# Side-chain replacements in a minibinder against a Bacillota thioesterase domain protein

## Sequences and site

Target, a thioesterase domain-containing protein from Bacillota: MGKVKTTEEIKKMEEEIRQNIKEIESRQPDHLYQKLKMEFYDWDYEERSVTVRYPVLDWELNHMKSMHGGIIASAIDTTSGITTSHFANHTITPTISININYLSPAMDGDAMLVKAKIDRMGKRLVNLTTNCYSENSGNVIATATVNFMLVGKQ

Starting design, a 90-residue minibinder: MEIDFYKLFKKAKKLKDKAIKDLYKYKKKGDKKKQRELVKKYVNKLKEIVKNTSKEFKELLFERFKFFLKPIIDEDLAKIIDKGLEEALK

Backbone model:
């Protein structure tokens, strides 16, 4: 006998993630989180993943008309934080490490789909795989492993 | 035995992933006729997934399917998804 999820429960879980994204954007107006123009894309409860869409914006471009590698890293960090916060009951998640392989460019005119999946959630540490895909082509832009600390409530 | 809506939700997600992969392939080739055939194929499969579900769930899954395919397909192909929902609600 499995747990039944109604349409309303599924919408509620999704709305919680959307509200967390809005909260993150509101903390420091006109700063990085707002400038990224991030958009909720999808999630998976059993996989423990959230996918966020990042349009490739003009200010983000390097001289080759693709998203700067530092911005890709910022999107990876942010999406990983959103995912961990949601599944770890909004625990504070300082970044320990991000390891990125850049495989293809995120070109001007495209958007980057960033999917962060929790591989392991321990008492104090979370390990994620966070991969980036071109919305226009489906090609892999980057792969990453991410480690967060869980700063517990006291 | 109750219908497990989350299992159906996941079935639709897997269907969407297959549809996106196929449609990217034929978008790259410029083969709009094949894209149309694929949209019809996957809409029919989605209709089967939601066949015995509520109006609200049918609307949710078709809205999500259209949202995910919107970057890949044109407006004419998106109308096929809309028509599929109309048929599923009957």
């Amino acid at each position: 006998m499995g747990k039944v999820k109604t349409t309303e429960e599924i919408k509620k879980m999704e709305e919680e993630i959307r509200q967390n994204i809005k909260e993150i954007e509101s903390r420091q107006p006109d700063h990085l989180y707002q400038k990224l123009k991030m958009e909720f894309y999808d999630w998976d409860y059993e996989e423990r993943s959230v996918t966020v869409r990042y349009p490739v914006l003009d200010w983000e471009l390097n001289h080759m008309k693709s998203m700067h590698g530092g911005i890709i890293a910022s999107a990876i960090d942010t999406t990983s934080g959103i995912t961990t916060s949601h599944f770890a009951n909004h625990t504070i998640t300082p970044t320990i490490s991000i390891n990125i392989n850049y495989l293809s460019p995120a070109m001007d005119g495209d958007a980057m789909l960033v999917k962060a999946k929790i591989d392991r959630m321990g008492k104090r540490l979370v390990n994620l795989t966070t991969n980036c895909y071109s919305e226009n082509s489906g090609n892999v832009i980057a792969t990453a492993t991410v480690n967060f600390m869980l700063v517990g409530k006291q | 035995m109750e219908i497990d809506f989350y299992k159906l939700f996941k079935k639709a997600k897997k269907l969407k992933d297959k549809a996106i992969k196929d449609l990217y392939k034929y978008k790259k080739k410029g083969d709009k006729k094949k894209q149309r055939e694929l949209v019809k194929k996957y809409v029919n499969k989605l209709k089967e997934i939601v066949k015995n579900t509520s109006k609200e769930f049918k609307e949710l899954l078709f809205e999500r399917f259209k949202f995910f395919l919107k970057p890949i397909i044109d407006e004419d192909l998106a109308k096929i998804i809309d028509k599929g929902l109309e048929e599923a609600l009957k």

The target site spans an N-terminal loop and helix (Val4 to Glu14), an acidic strand and turn (Glu39 to Glu46), and the segment from Ser134 to Gly138. The binder meets it mainly with helices 1 and 3. Nothing here is measured in a laboratory: every structure is predicted, and every effect is judged from the computed interface. Each variant is made from, and compared with, the best design so far, called the parent.

## Helix 3 and the Glu135 loop

The first variant is E56R/F57W, in helix 3. Binder Glu56 rests against target Thr7, and Phe57 grazes Thr7 and Ile10. Predicted binding is much weaker, and the starting design remains the parent. The variant has no reliable docked position, so its contacts cannot be read. Either the charge reversal or the larger ring could be poorly tolerated beside the target helix.

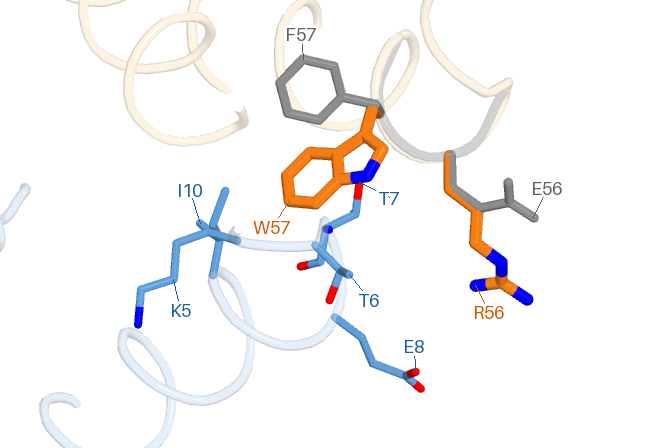
E56R/F57W near target Thr7 and Ile10, overlaid on the parent's pose, with old side chains gray, new ones orange and target residues blue. Here and below, any dashes link polar atoms that lie close in one sampled model; only those that persist from model to model count as bonds in the text.

Y24F removes a hydroxyl from helix 1, where binder Tyr24 lies along target Glu135 to Ser137 and hydrogen-bonds to the Glu135 backbone. Predicted binding is essentially unchanged, and Tyr24 is kept. Phenylalanine gives up the hydrogen bond but covers the same loop and reaches Gly138, suggesting that the hydroxyl contributes little.

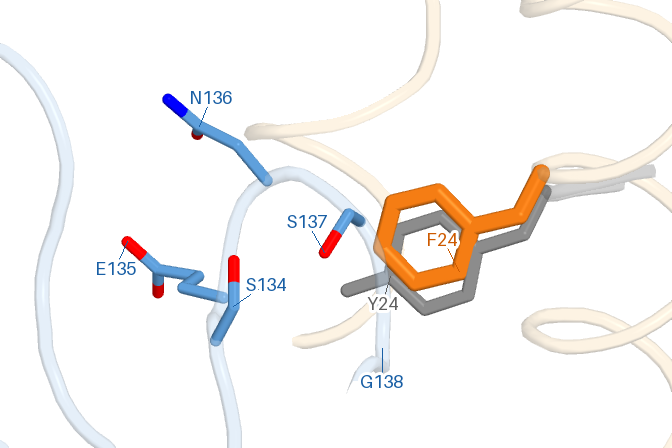
Y24F beside the target segment from Ser134 to Gly138.

In F9Y/R64I, the replaced residues are Phe9, which contacts target Ile10, and Arg64, which forms salt bridges with target Glu14 and Asp42. The pair is predicted to bind much worse and is dropped. No dependable complex emerges. Isoleucine cannot pair with carboxylates, and tyrosine brings a polar group to a nonpolar contact, but these effects are not separated.

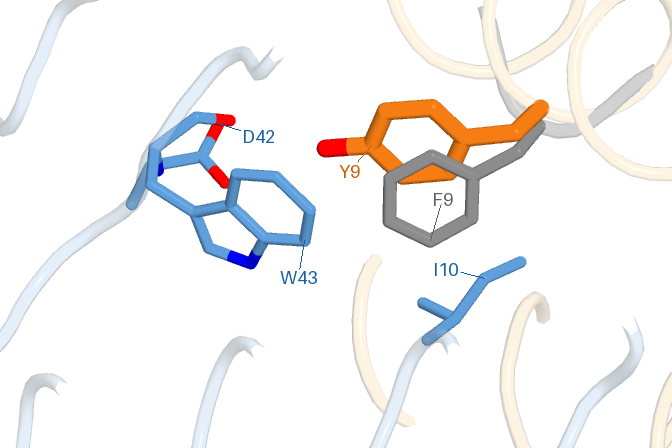
F9Y, superimposed on the parent's pose, with target Ile10, Asp42 and Trp43.

## The target's N-terminal segment and acidic strand

F5E/F68Q exchanges two aromatic residues for polar ones. Binder Phe5 lies against target Lys5 and Thr6, and Phe68 against Tyr41 and Asp42. The modelled interaction gets much stronger, and this variant becomes the parent.

Glu5 hydrogen-bonds to both the side chain and the backbone of target Thr7, while the backbones of binder Glu5 and Tyr6 bond to that of target Lys5. Thr7 begins a helix, where exposed backbone NH groups generally suit a carboxylate. Gln68 keeps the Tyr41 contact and adds hydrogen bonds to the Tyr41 backbone and to Asp42. Both new residues appear to satisfy polar groups that phenylalanine could only cover, although their individual shares are unknown.

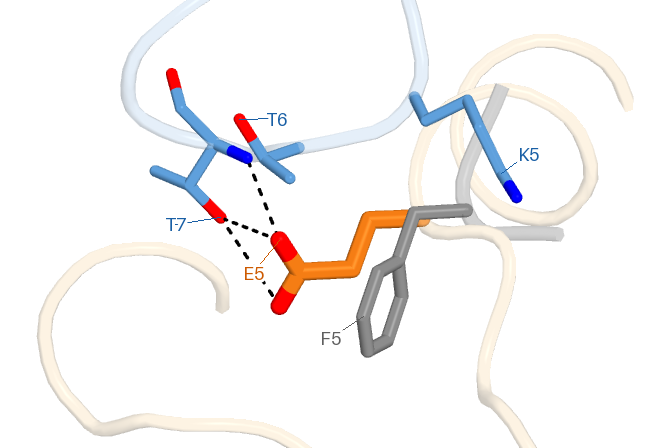
F5E beside target Lys5, Thr6 and Thr7.

E5F/K13R restores phenylalanine in place of Glu5, with its bonds to target Lys5 and Thr7. It also replaces Lys13, which pairs with target Asp42 and hydrogen-bonds to the Trp43 backbone. This variant is predicted to bind more weakly and is not retained. Arg13 preserves the lysine's interactions and adds a salt bridge to Asp44. Phe5, however, contacts only target Ile10, and binder Tyr6 loses its hold on Val4 and Lys5. The lost N-terminal bonds are the likelier cause, though an arginine penalty is not excluded.

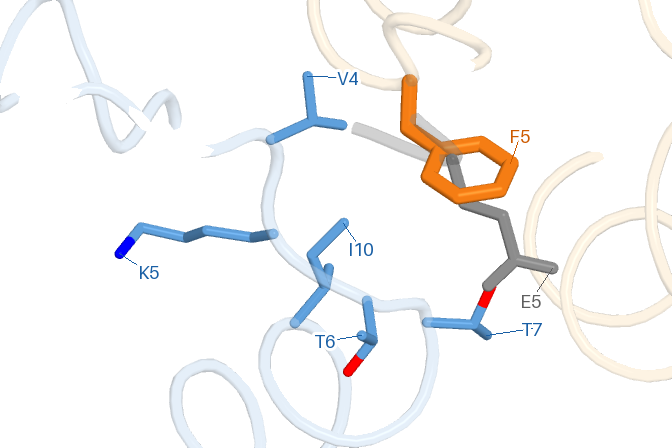
E5F with target Val4 to Thr7 and Ile10.

K13I alters that same lysine alone, at its contact with target Asp42 and Trp43. It is predicted to weaken binding sharply, so Lys13 stays. Isoleucine only brushes Trp43 and Asp44, making neither the salt bridge nor the backbone hydrogen bond. This acidic stretch appears to need a long, positively charged donor.

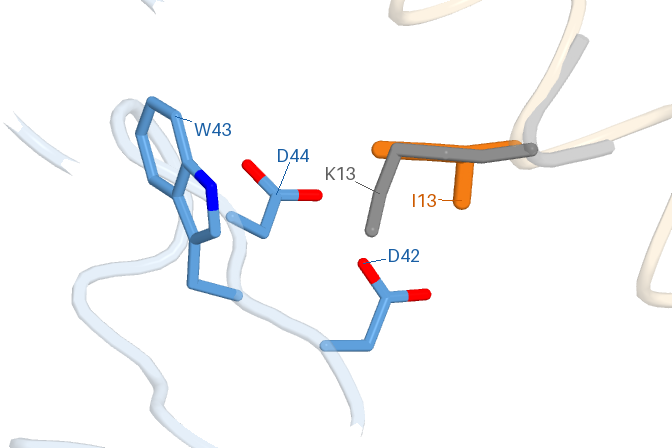
K13I facing target Asp42, Trp43 and Asp44.

E2D/D4A changes the binder's N-terminal loop, where Glu2 forms a salt bridge with target Lys5 and Asp4 lightly contacts Val4 and Lys5. Predicted binding falls steeply, and the parent is unchanged. The shorter Asp2 loses the salt bridge, and Ala4 has no persistent partner. The backbone bonds from binder Glu5 and Tyr6 to target Lys5 also disappear, so the original acidic loop may help hold the two segments in register.

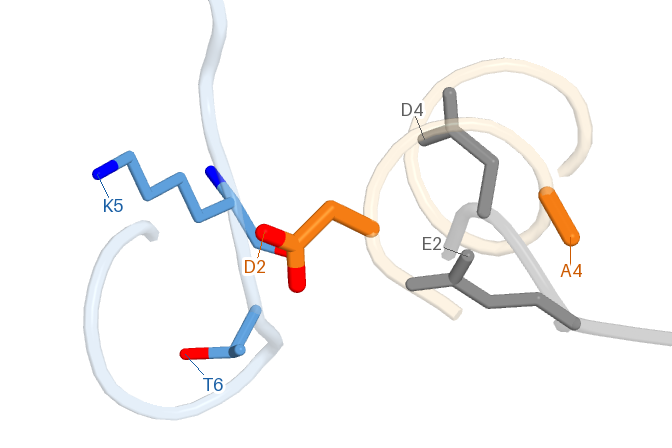
E2D/D4A near target Lys5 and Thr6, with the parent binder overlaid on the new pose.

## Aromatic contacts around target Ile10

Y6F/R64L involves both helices. Binder Tyr6 sits among target Val4, Lys5, Ile10, Trp43, Tyr45 and Glu46 and hydrogen-bonds to the backbones of Lys5 and Tyr45, while Arg64 bridges Glu14 and Asp42. The modelled interaction gets far weaker, and neither replacement is kept. The model cannot place this binder with confidence. A hydroxyl and a positive charge are removed together, and either loss could be responsible.

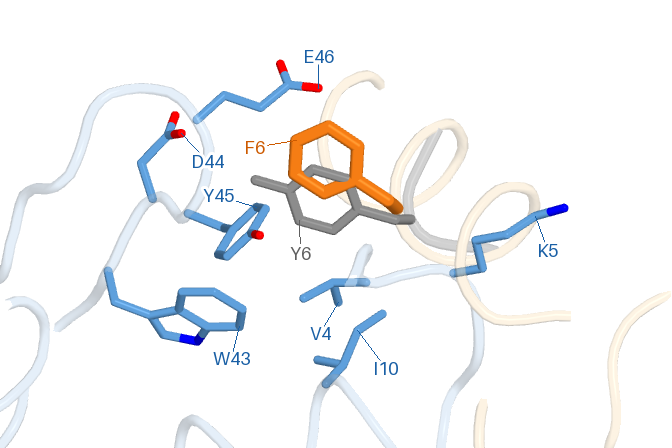
Y6F, overlaid on the parent's pose, among target Val4, Lys5, Ile10 and Trp43 to Glu46.

Y6F/K10H combines the same Tyr6 replacement with a change at Lys10, the salt-bridge partner of target Glu46. This variant is predicted to bind much more weakly and is discarded. Phe6 shifts toward target Glu9 and Met13, retaining Ile10 and Tyr45 contacts but no hydrogen bonds. His10 touches Glu46 without a salt bridge. Binder Lys13 also loses its bonds to Asp42 and Trp43 and approaches the like-charged target Lys115. The tyrosine hydroxyl, the lysine charge or both probably help position helix 1.

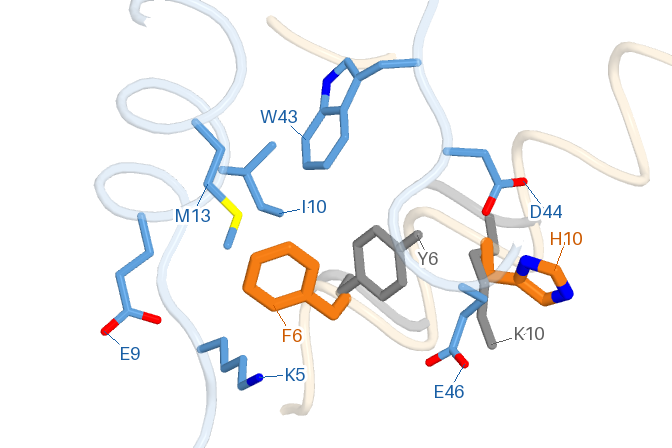
Y6F/K10H with target Lys5, Glu9, Ile10, Met13, Trp43, Asp44 and Glu46.

F57Y adds a hydroxyl to binder Phe57, which lies against target Thr7. Predicted binding is far weaker, so phenylalanine remains. Tyr57 contacts both Thr7 and Ile10, but binder Glu56 loses its salt bridge to target Lys11, and Phe9 loses contact with Trp43. The hydroxyl may disturb a close fit, consistent with the earlier tryptophan variant, though the contacts do not fully explain so large an effect.

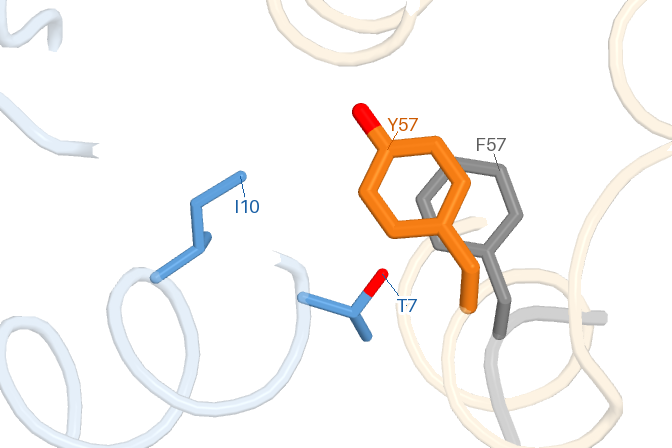
F57Y against target Thr7 and Ile10.

## Charged contacts around the target helix

R64K keeps the positive charge on the binder residue that bridges target Glu14 and Asp42. It is predicted to strengthen binding and is carried into the new parent. In this model Lys64 pairs with Glu14 alone, and binder Tyr6 loses contact with Tyr45. These changes do not explain the gain, although the smaller amine may fit between the acids more easily than a guanidinium group.

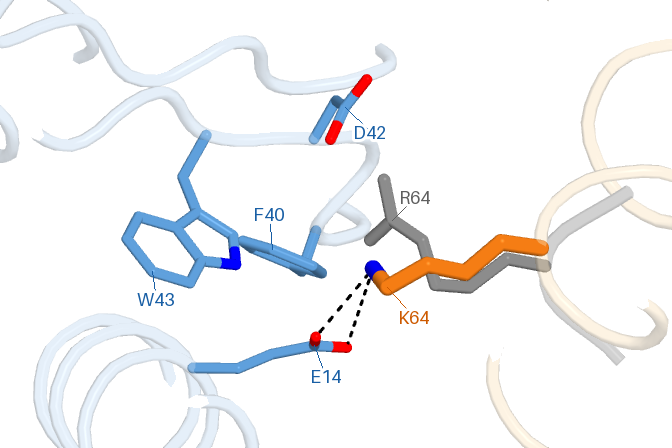
R64K near target Glu14, Phe40, Asp42 and Trp43.

Y6R/E56Q replaces Tyr6, now in contact with target Val4, Lys5, Ile10 and Glu46, and Glu56, which touches Thr7 and pairs with Lys11. Together they are predicted to weaken binding greatly, and the parent stands. Arg6 retains only a contact with Lys5, and Gln56 only one with Thr7. Binder Glu5 loses its backbone bond to Lys5, and Tyr24 loses contact with Glu135 and Asn136. Removing the ring, the charge pair or both seems to loosen the whole interface.

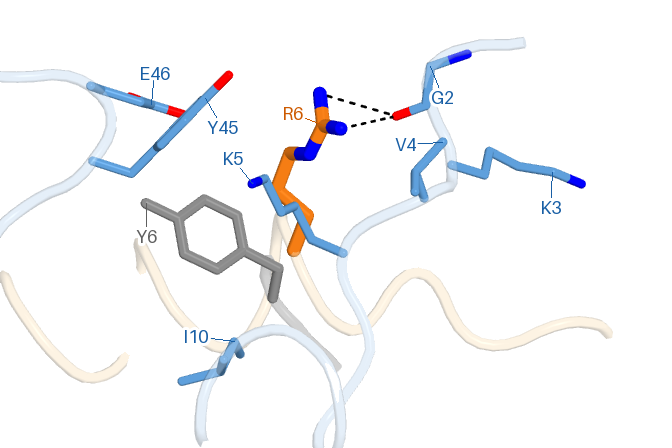
Y6R with target Gly2 to Lys5, Ile10, Tyr45 and Glu46.

## The Glu135 loop and the adjacent strand

I72H changes a helix 3 residue that only skims target Glu135. The modelled interaction stays about level, and the replacement is not adopted. His72 makes fuller contact with Glu135, and binder Tyr6 gains hydrogen bonds to Asp44 and the Tyr45 backbone. Meanwhile binder Tyr24 loses contact with Glu135 and Lys16 its salt bridge to Asp42, so gains and losses may cancel.

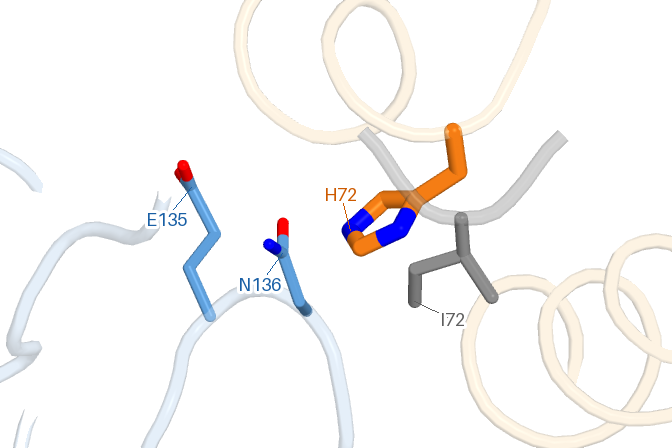
I72H beside target Glu135 and Asn136.

Y24R/I72H joins that replacement at Ile72 to one at Tyr24, which covers target Glu135 to Gly138 and bonds to the Glu135 backbone. The combination is predicted to bind more tightly and becomes the parent. Arg24 hydrogen-bonds to the backbones of both Glu135 and Asn136, while His72 again rests on Glu135. Because I72H alone has little effect, the gain points to arginine, whose donors suit a loop's exposed carbonyls. Whether it needs His72 is untested.

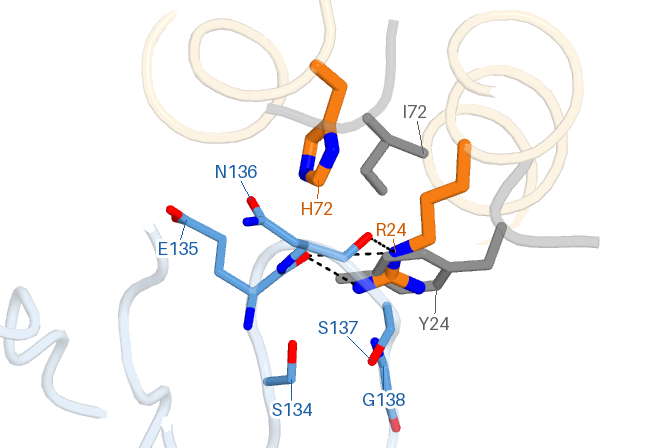
Y24R/I72H along target Ser134 to Gly138.

I20L/K64A replaces Ile20, at the fringe of target Tyr41, and Lys64, which in this parent reaches both Glu14 and Asp42. The variant is predicted to bind far worse and is set aside. It yields no trustworthy binding mode. Charge loss is the likelier cause, since the other variants with a nonpolar residue 64 behave similarly, but each carries a second replacement.

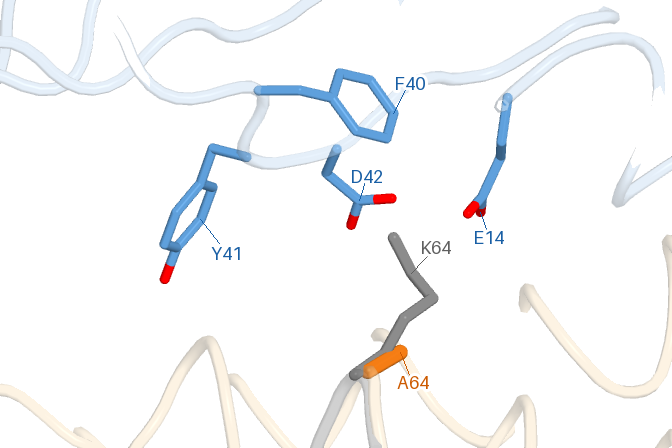
K64A, superimposed on the parent's pose, with target Glu14 and Phe40 to Asp42.

## The final interface

The best design carries F5E/Y24R/R64K/F68Q/I72H. It has a confidently modelled interface and is predicted to bind much better than the starting design.

Final sequence: MEIDEYKLFKKAKKLKDKAIKDLRKYKKKGDKKKQRELVKKYVNKLKEIVKNTSKEFKELLFEKFKFQLKPHIDEDLAKIIDKGLEEALK

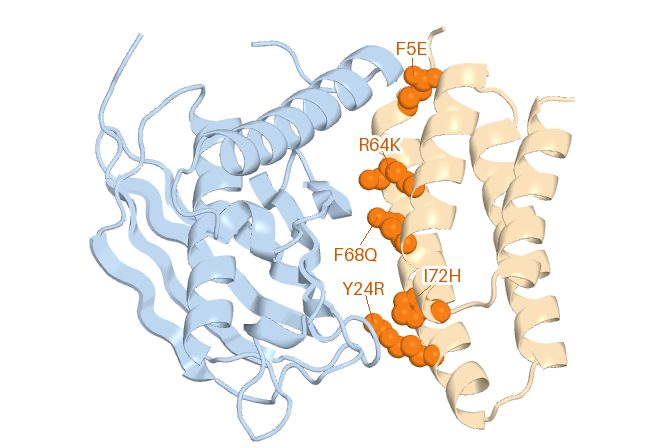
The final complex, with the target pale blue, the binder pale orange and side chains that differ from the start as orange spheres.

## What the target favors

The predictions favor a small nonpolar core surrounded by well-matched polar groups. Binder Tyr6, Phe9, Phe57 and Leu60 cover the area around target Thr7, Ile10 and Trp43, with Tyr6 also hydrogen-bonding to the turn at Asp44 and Tyr45. The acidic face favors lysine at binder position 13 for Asp42, at 64 for Glu14 and Asp42, and probably at 10 for Glu46. Glu5 at the start of the target helix and Gln68 along the strand are favored as a pair. The Glu135 loop favors a hydrogen-bond donor such as Arg24, at least alongside His72.

The clearest replacements to avoid, on these predictions, are isoleucine at binder position 13 and tyrosine at 57. Evidence from paired replacements also argues against a nonpolar residue at 64, replacing Tyr6, removing the Glu56 charge, and trimming the acidic side chains at positions 2 and 4.